Engineer: How does a nanobody grip a site that mixes acidic side chains, hydrophobic patches and exposed backbone? The target is a UBP-type domain-containing protein.

Target sequence: MKSCSHLETITEPKPNTKGCEECLKMGDSWVHLRLCEECGHVGCCDDSKNKHATKHFHHTKHPIMRSLEPGETWGWCYVDEVMLDFS

Starting nanobody: QVQLVESGGALVQPGGSLRLSCAASGFTSSFLGSRWYRQAPGKEREWVAGINYRSGSTSYEDSVEGRFTISRDDARNTVYLQMNSLKPEDTAVYYCTKLSVDEDTNTIKYYWGQGTQVTVSS

The two are predicted to dock like this:
Amino acid sequence: MKSCSHLETITEPKPNTKGCEECLKMGDSWVHLRLCEECGHVGCCDDSKNKHATKHFHHTKHPIMRSLEPGETWGWCYVDEVMLDFS
Amino acid sequence: QVQLVESGGALVQPGGSLRLSCAASGFTSSFLGSRWYRQAPGKEREWVAGINYRSGSTSYEDSVEGRFTISRDDARNTVYLQMNSLKPEDTAVYYCTKLSVDEDTNTIKYYWGQGTQVTVSS
């Protein structure tokens, strides 16, 4: 199994907003939410029109996000391209 | 087995101070950080304070900033919450958490204590 080399960047931050931060400002919608585990940015997933979580990675290079959907414990490292489990 | 034990909760008058402790035993992998949460009767659990062990940065919920301080003692595997200028609305059960990683499975493990009661009453 490929190990993630960015696990120590996880800060377990408080989510900055209760929805996709950028979508809220522009009055748009999202499908599912992702939390940036370095800074607390909440962005919409890649099934959403705007894909703000992935755009946040490209802007900041913060490597790790986790799902904010109820019952989901998975996360993703964009840099190492591996799944994480927040169990 | 990792176990977290909170202590230091007490009955205190408004304006008073308390220091909560959260001690970890049953060593495993290194911890990445710790948080304090609180839950008042009939309310949802809310985040209070956090510390990132790698960077040393701390963060606080708005209503406690300036009054509460999170800190740690790595030699004792203990995290603290110093609570000053206590108010009746701070009454709650306080929980600590610690976060560790298992790099072999890319798993982030979340450990909780059982809580310590803080009561602020005149």

Analyst: The structures and binding changes are all computed rather than measured, reflecting how a model judges each variant's interface. Numbering is sequential along each chain, without an antibody scheme.

Initially, the binder's CDR1 and CDR2 loops meet the target between E8 and E12, while framework W47 rests against target K14. CDR3 reaches both the target's N-terminal region and its C-terminal strand. Each variant is compared with the parent sequence, the best design up to that point.

Engineer: What does T107K do in CDR3?

Analyst: It is predicted to diminish binding. Threonine only grazes target D85, and with lysine the model cannot place the binder reliably. A nearby acid evidently does not guarantee that a positive charge helps, and T107 stays.

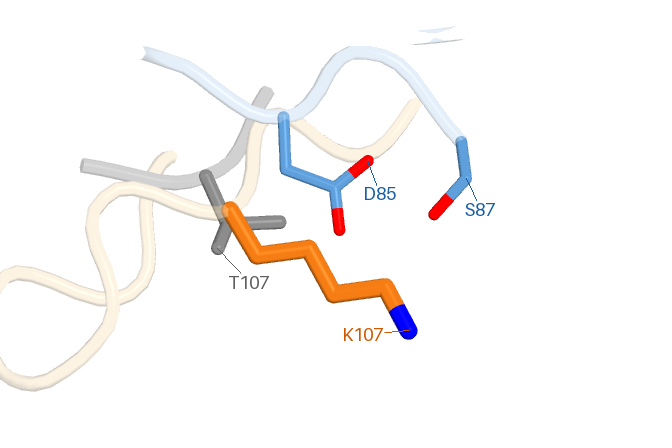
T107K near target D85 and S87, with the old side chain gray, the new one orange and target residues blue. Throughout, dashed lines are the polar contacts of just the one model drawn; the description keeps to bonds found in a majority of the models.

Engineer: And G33A in CDR1?

Analyst: The variant ranks about the same. Neither glycine nor alanine keeps a steady contact with the target. A salt bridge appears between binder E61 and target K14 without any net benefit, so the parent sequence is unchanged.

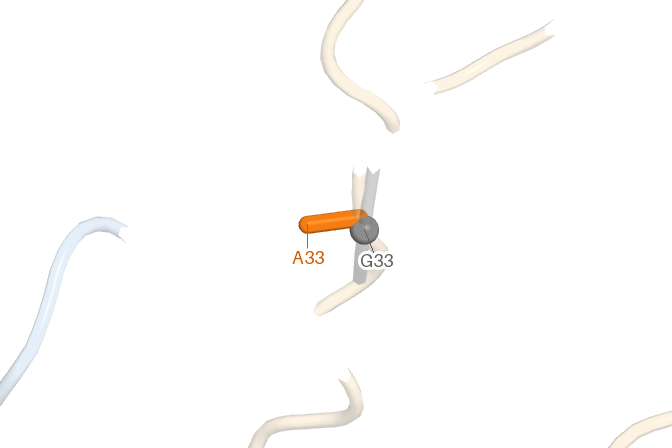
G33A, with no target residue close enough to be drawn.

Engineer: What about L32I/N106L/I108N, spanning CDR1 and CDR3?

Analyst: It ranks worse and is dropped. In the parent sequence, L32 leans on target E8, N106 hydrogen-bonds to the backbone of target K2 and C4, and I108 nestles against target I10 and F86. Leucine cannot make the amide's hydrogen bonds, and asparagine is a polar match for a hydrophobic patch. Either could hurt, but the new arrangement is uncertain and no mutation is isolated.

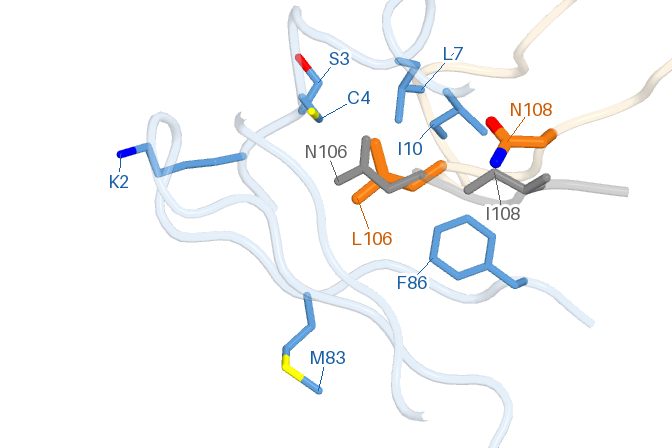
N106L and I108N among target K2, C4, I10 and F86.

Engineer: How does I108T fare alone?

Analyst: Predicted binding diminishes, so isoleucine remains. Besides covering target I10 and F86, I108 pairs its backbone with that of target D85 and S87. The variant yields no dependable complex. Threonine is also branched but is smaller and polar, suggesting that this position needs hydrophobic bulk.

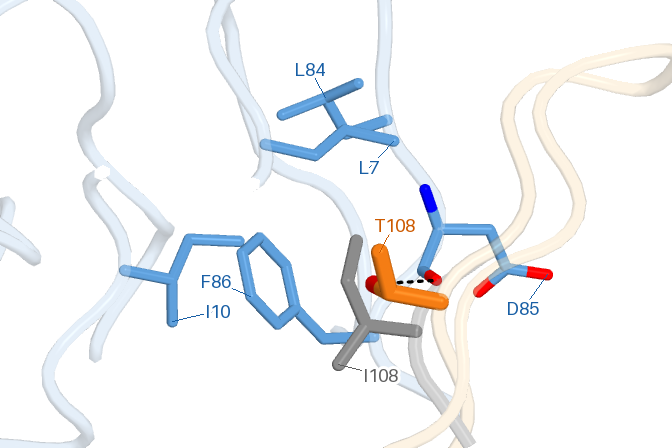
I108T beside target I10, D85 and F86.

Engineer: What happens with R35K/N52A/E103Y, one mutation in each CDR?

Analyst: Together they are predicted to boost binding, and this becomes the parent sequence. R35 hydrogen-bonds to the backbone of target E12, whereas K35 forms a salt bridge with its side chain. A52 gives up a hydrogen bond to the backbone of target I10 but stays against target T11. Y103 keeps the backbone bond to target S3, and adds contact with target L7 and a hydrogen bond to target E8. Binder R54 also gains a salt bridge to that glutamate.

Removing a negative charge near an acidic helix plausibly helps, though the credit belongs to the set.

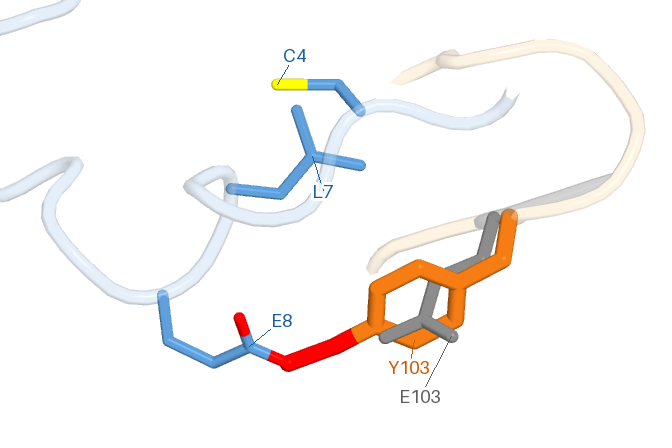
E103Y next to target C4, L7 and E8.

Engineer: And S55T in CDR2?

Analyst: It ranks far better and is carried forward. Serine and threonine both merely brush target T11. The visible change is next door, where binder R54 trades its salt bridge with target E8 for one with target E38. The added methyl may reposition the loop, but the contacts do not clearly explain so large a gain.

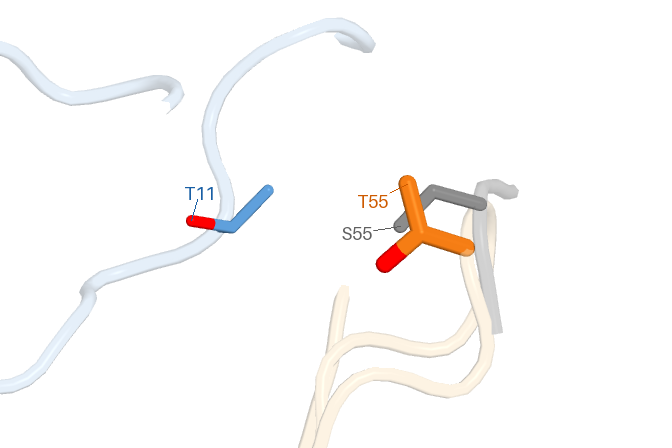
S55T beside target T11.

Engineer: What does T107H do?

Analyst: Binding is predicted to diminish, so threonine is kept. Histidine lies against target D85, as threonine now does, and adds a hydrogen bond to the backbone of target S87. However, binder I108 loses its backbone bond to that same residue, and binder Y110 loses contact with it too. The new bond seems to cost more than it supplies.

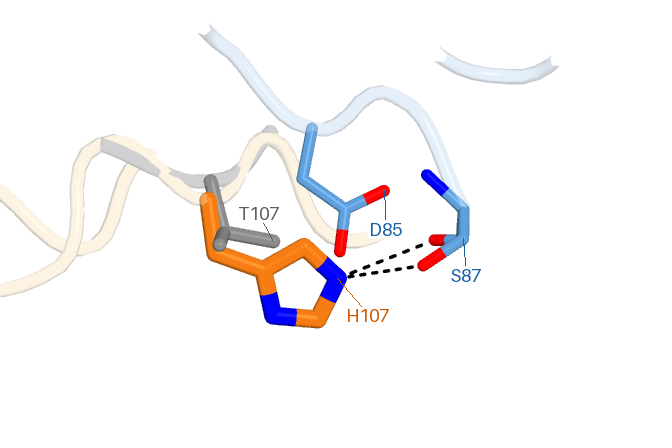
T107H with target D85 and S87.

Engineer: How about Y103K/I108Q in CDR3?

Analyst: That pair ranks far worse and is discarded, with no trustworthy placement of the binder. It removes the tyrosine that meets target L7 and E8, and puts a polar amide where isoleucine covers target I10 and F86. The latter echoes I108T, although either mutation may contribute.

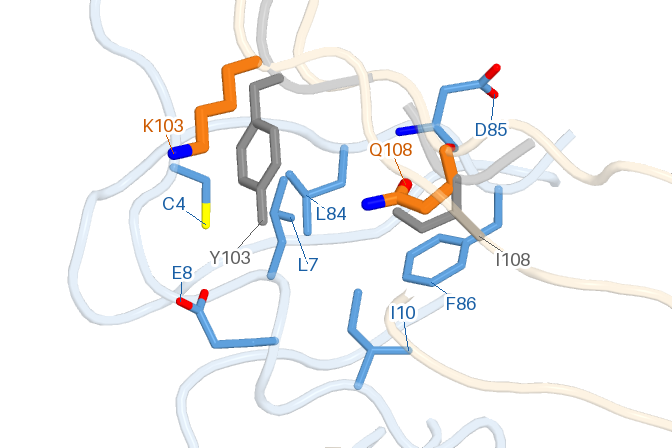
Y103K and I108Q near target L7, E8, I10 and F86.

Engineer: And L32W/V101L/N106W?

Analyst: They are predicted to diminish binding sharply, so none is kept. In the parent sequence, L32 touches target E8 and I10, V101 in CDR3 meets target L7, and N106 fits between the target's N-terminus and L84. All three side chains grow, and the hydrogen-bonding amide disappears. Crowding is plausible, but the modelled complex is too uncertain to show it.

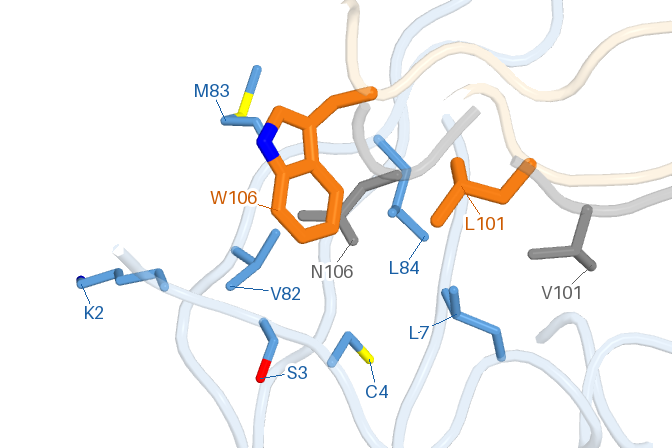
N106W and V101L among target K2, C4, L7 and L84.

Engineer: What comes of R54Y/Y103F?

Analyst: The variant ranks far worse, and the parent sequence stands. R54 makes a salt bridge with target E38 and a hydrogen bond to the backbone of target E8, while Y103 also hydrogen-bonds to that E8. The mutations remove the arginine's charge and the tyrosine's hydroxyl at 103. Those polar groups probably matter, but their shares cannot be separated, and no reliable geometry emerges.

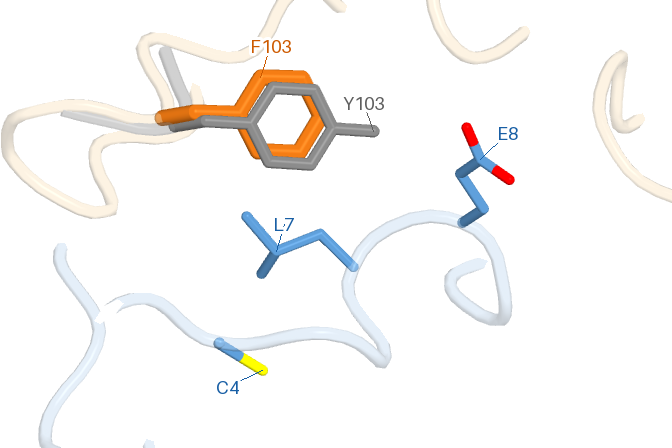
Y103F near target C4, L7 and E8.

Engineer: What about G33A/V101I?

Analyst: This is predicted to boost binding, and both mutations join the parent sequence. I101 keeps valine's contact with target L7 and extends to target E8, while A33 lightly touches target T11. Binder Y103 and N106 lose their contacts with target S3. Since G33A was neutral earlier, isoleucine's extra reach is the likelier cause, though that comparison involves a different parent sequence.

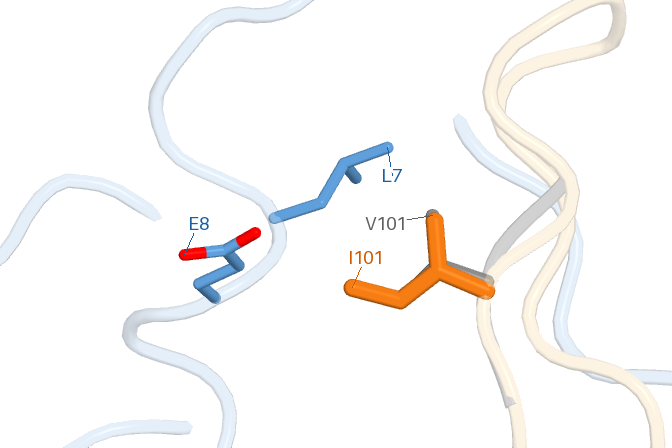
V101I against target L7 and E8.

Engineer: And K35R/L99F/N106D?

Analyst: Predicted binding diminishes greatly, and the set is rejected. K35 forms a salt bridge with target E12, and L99 in CDR3 sits against the same residue, so larger replacements may fit poorly. Aspartate resembles N106 in shape, but its side chain cannot donate hydrogen bonds to the backbone of target K2 and C4. These are inferences, as the model settles on no clear complex.

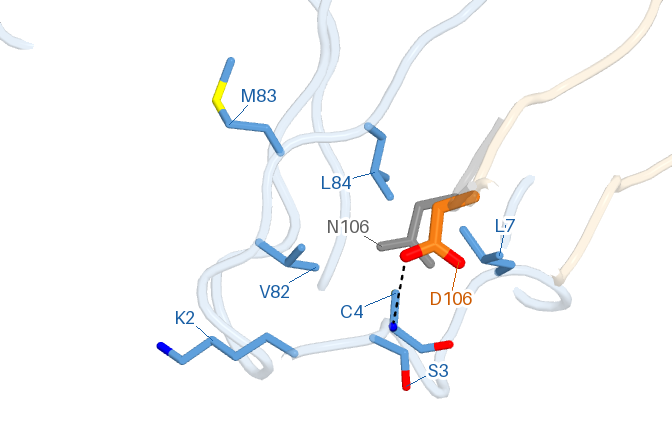
N106D beside target K2, S3, C4 and L84.

Engineer: How does L32W/K35N/N106V compare?

Analyst: It ranks far worse and is not retained. Tryptophan replaces the leucine touching target I10, N35 lacks the charge to pair with target E12, and V106 has no side-chain group to bond with the target backbone. The binder's position is again unresolved, and any of the three could be responsible.

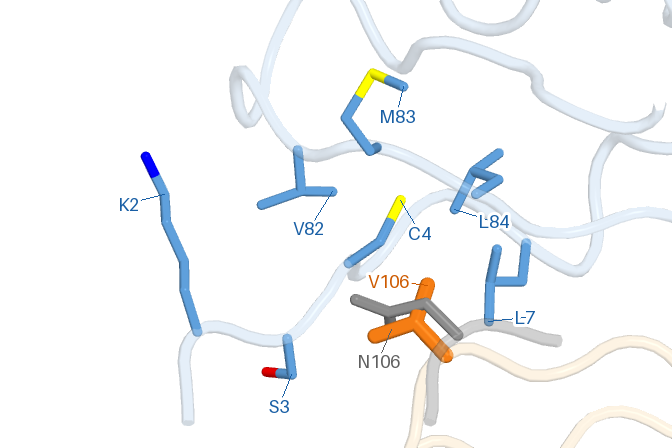
N106V near target K2, S3, C4 and L84.

Engineer: What does L32V do by itself?

Analyst: It is predicted to diminish binding, so leucine stays. L32 reaches target I10, whereas valine makes no lasting target contact. Being a carbon shorter, it apparently cannot span the gap.

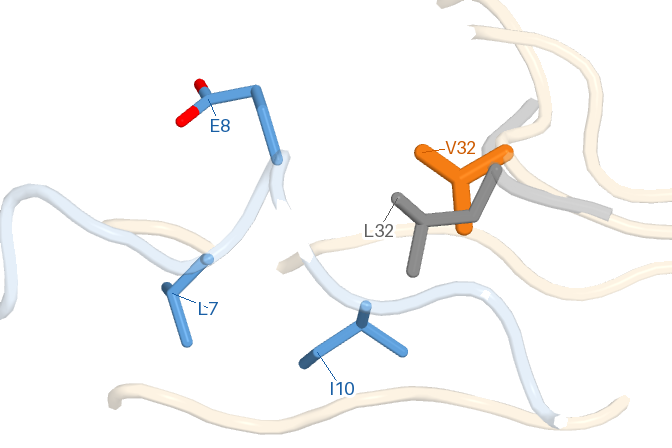
L32V with target L7, E8 and I10.

Engineer: And T107I?

Analyst: This ranks worse, leaving threonine in place. T107 rests against target D85, while isoleucine only skims target D85 and S87. With lysine and histidine also disfavored, a small polar side chain seems to suit this position.

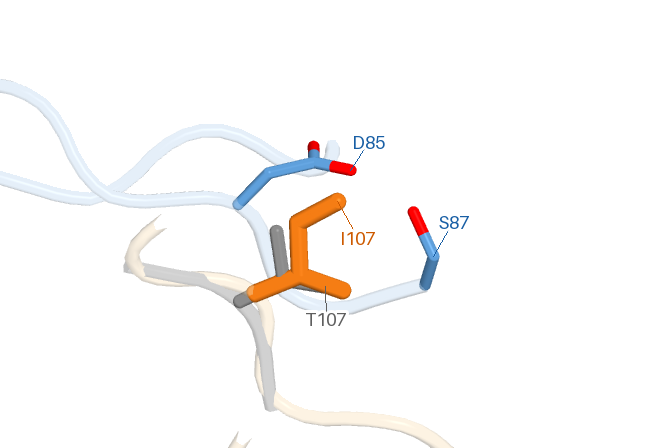
T107I beside target D85 and S87.

Engineer: What about L32V/T105D?

Analyst: The pair is predicted to diminish binding and is set aside. Valine keeps only a faint version of leucine's contact with target I10. In CDR3, aspartate at 105 hardly meets target M1, just like threonine, and binder N106 regains contact with target S3. L32V alone also ranks worse, so the effect of T105D is unclear.

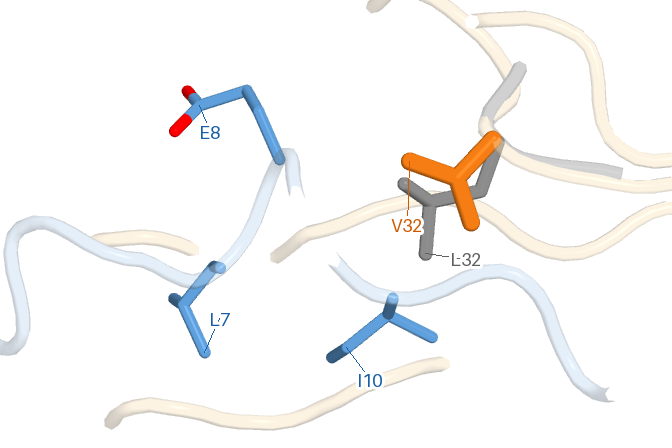
L32V near target L7, E8 and I10.

Engineer: Which design is best overall?

Analyst: The one carrying G33A/R35K/N52A/S55T/V101I/E103Y. It ranks far better than the start, and its interface is predicted with confidence.

Final sequence: QVQLVESGGALVQPGGSLRLSCAASGFTSSFLASKWYRQAPGKEREWVAGIAYRTGSTSYEDSVEGRFTISRDDARNTVYLQMNSLKPEDTAVYYCTKLSIDYDTNTIKYYWGQGTQVTVSS

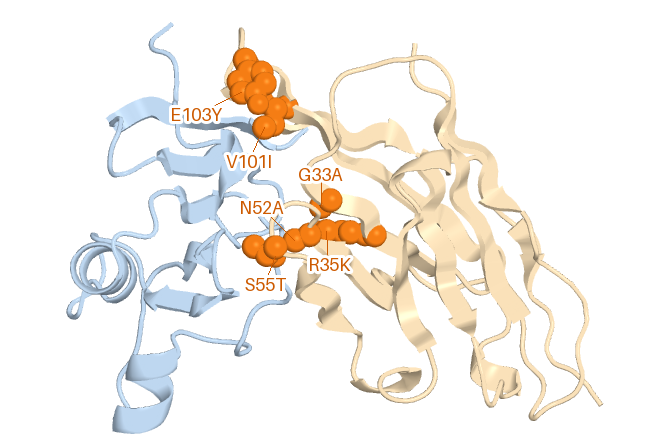
The final complex, with the target pale blue, the binder pale orange and side chains that differ from the start as orange spheres.

Engineer: What does this target want from a binder?

Analyst: The predictions favor a CDR3 that holds both ends of the target chain. Asparagine at 106 bonds to the backbone of target K2 and C4, hydrophobic isoleucine at 108 covers target I10 and F86, and both pair with the target's C-terminal backbone, with threonine preferred between them. Binder L32 and I101 supply enough aliphatic reach for target I10 and L7.

The target's acids are best met by positive charges and hydrogen-bond donors: binder K35 and Y110 for target E12, binder Y103 for target E8, and possibly binder R54, although its bridge to target E38 is not among the final contacts. Framework W47 and D62 attend to target K14. Threonine at binder position 55 is strongly favored, for unclear reasons.

The predictions disfavor polar residues at 108, shortening 32, and larger side chains at 107. Every variant replacing N106 or Y103 also ranks worse, though always alongside other mutations.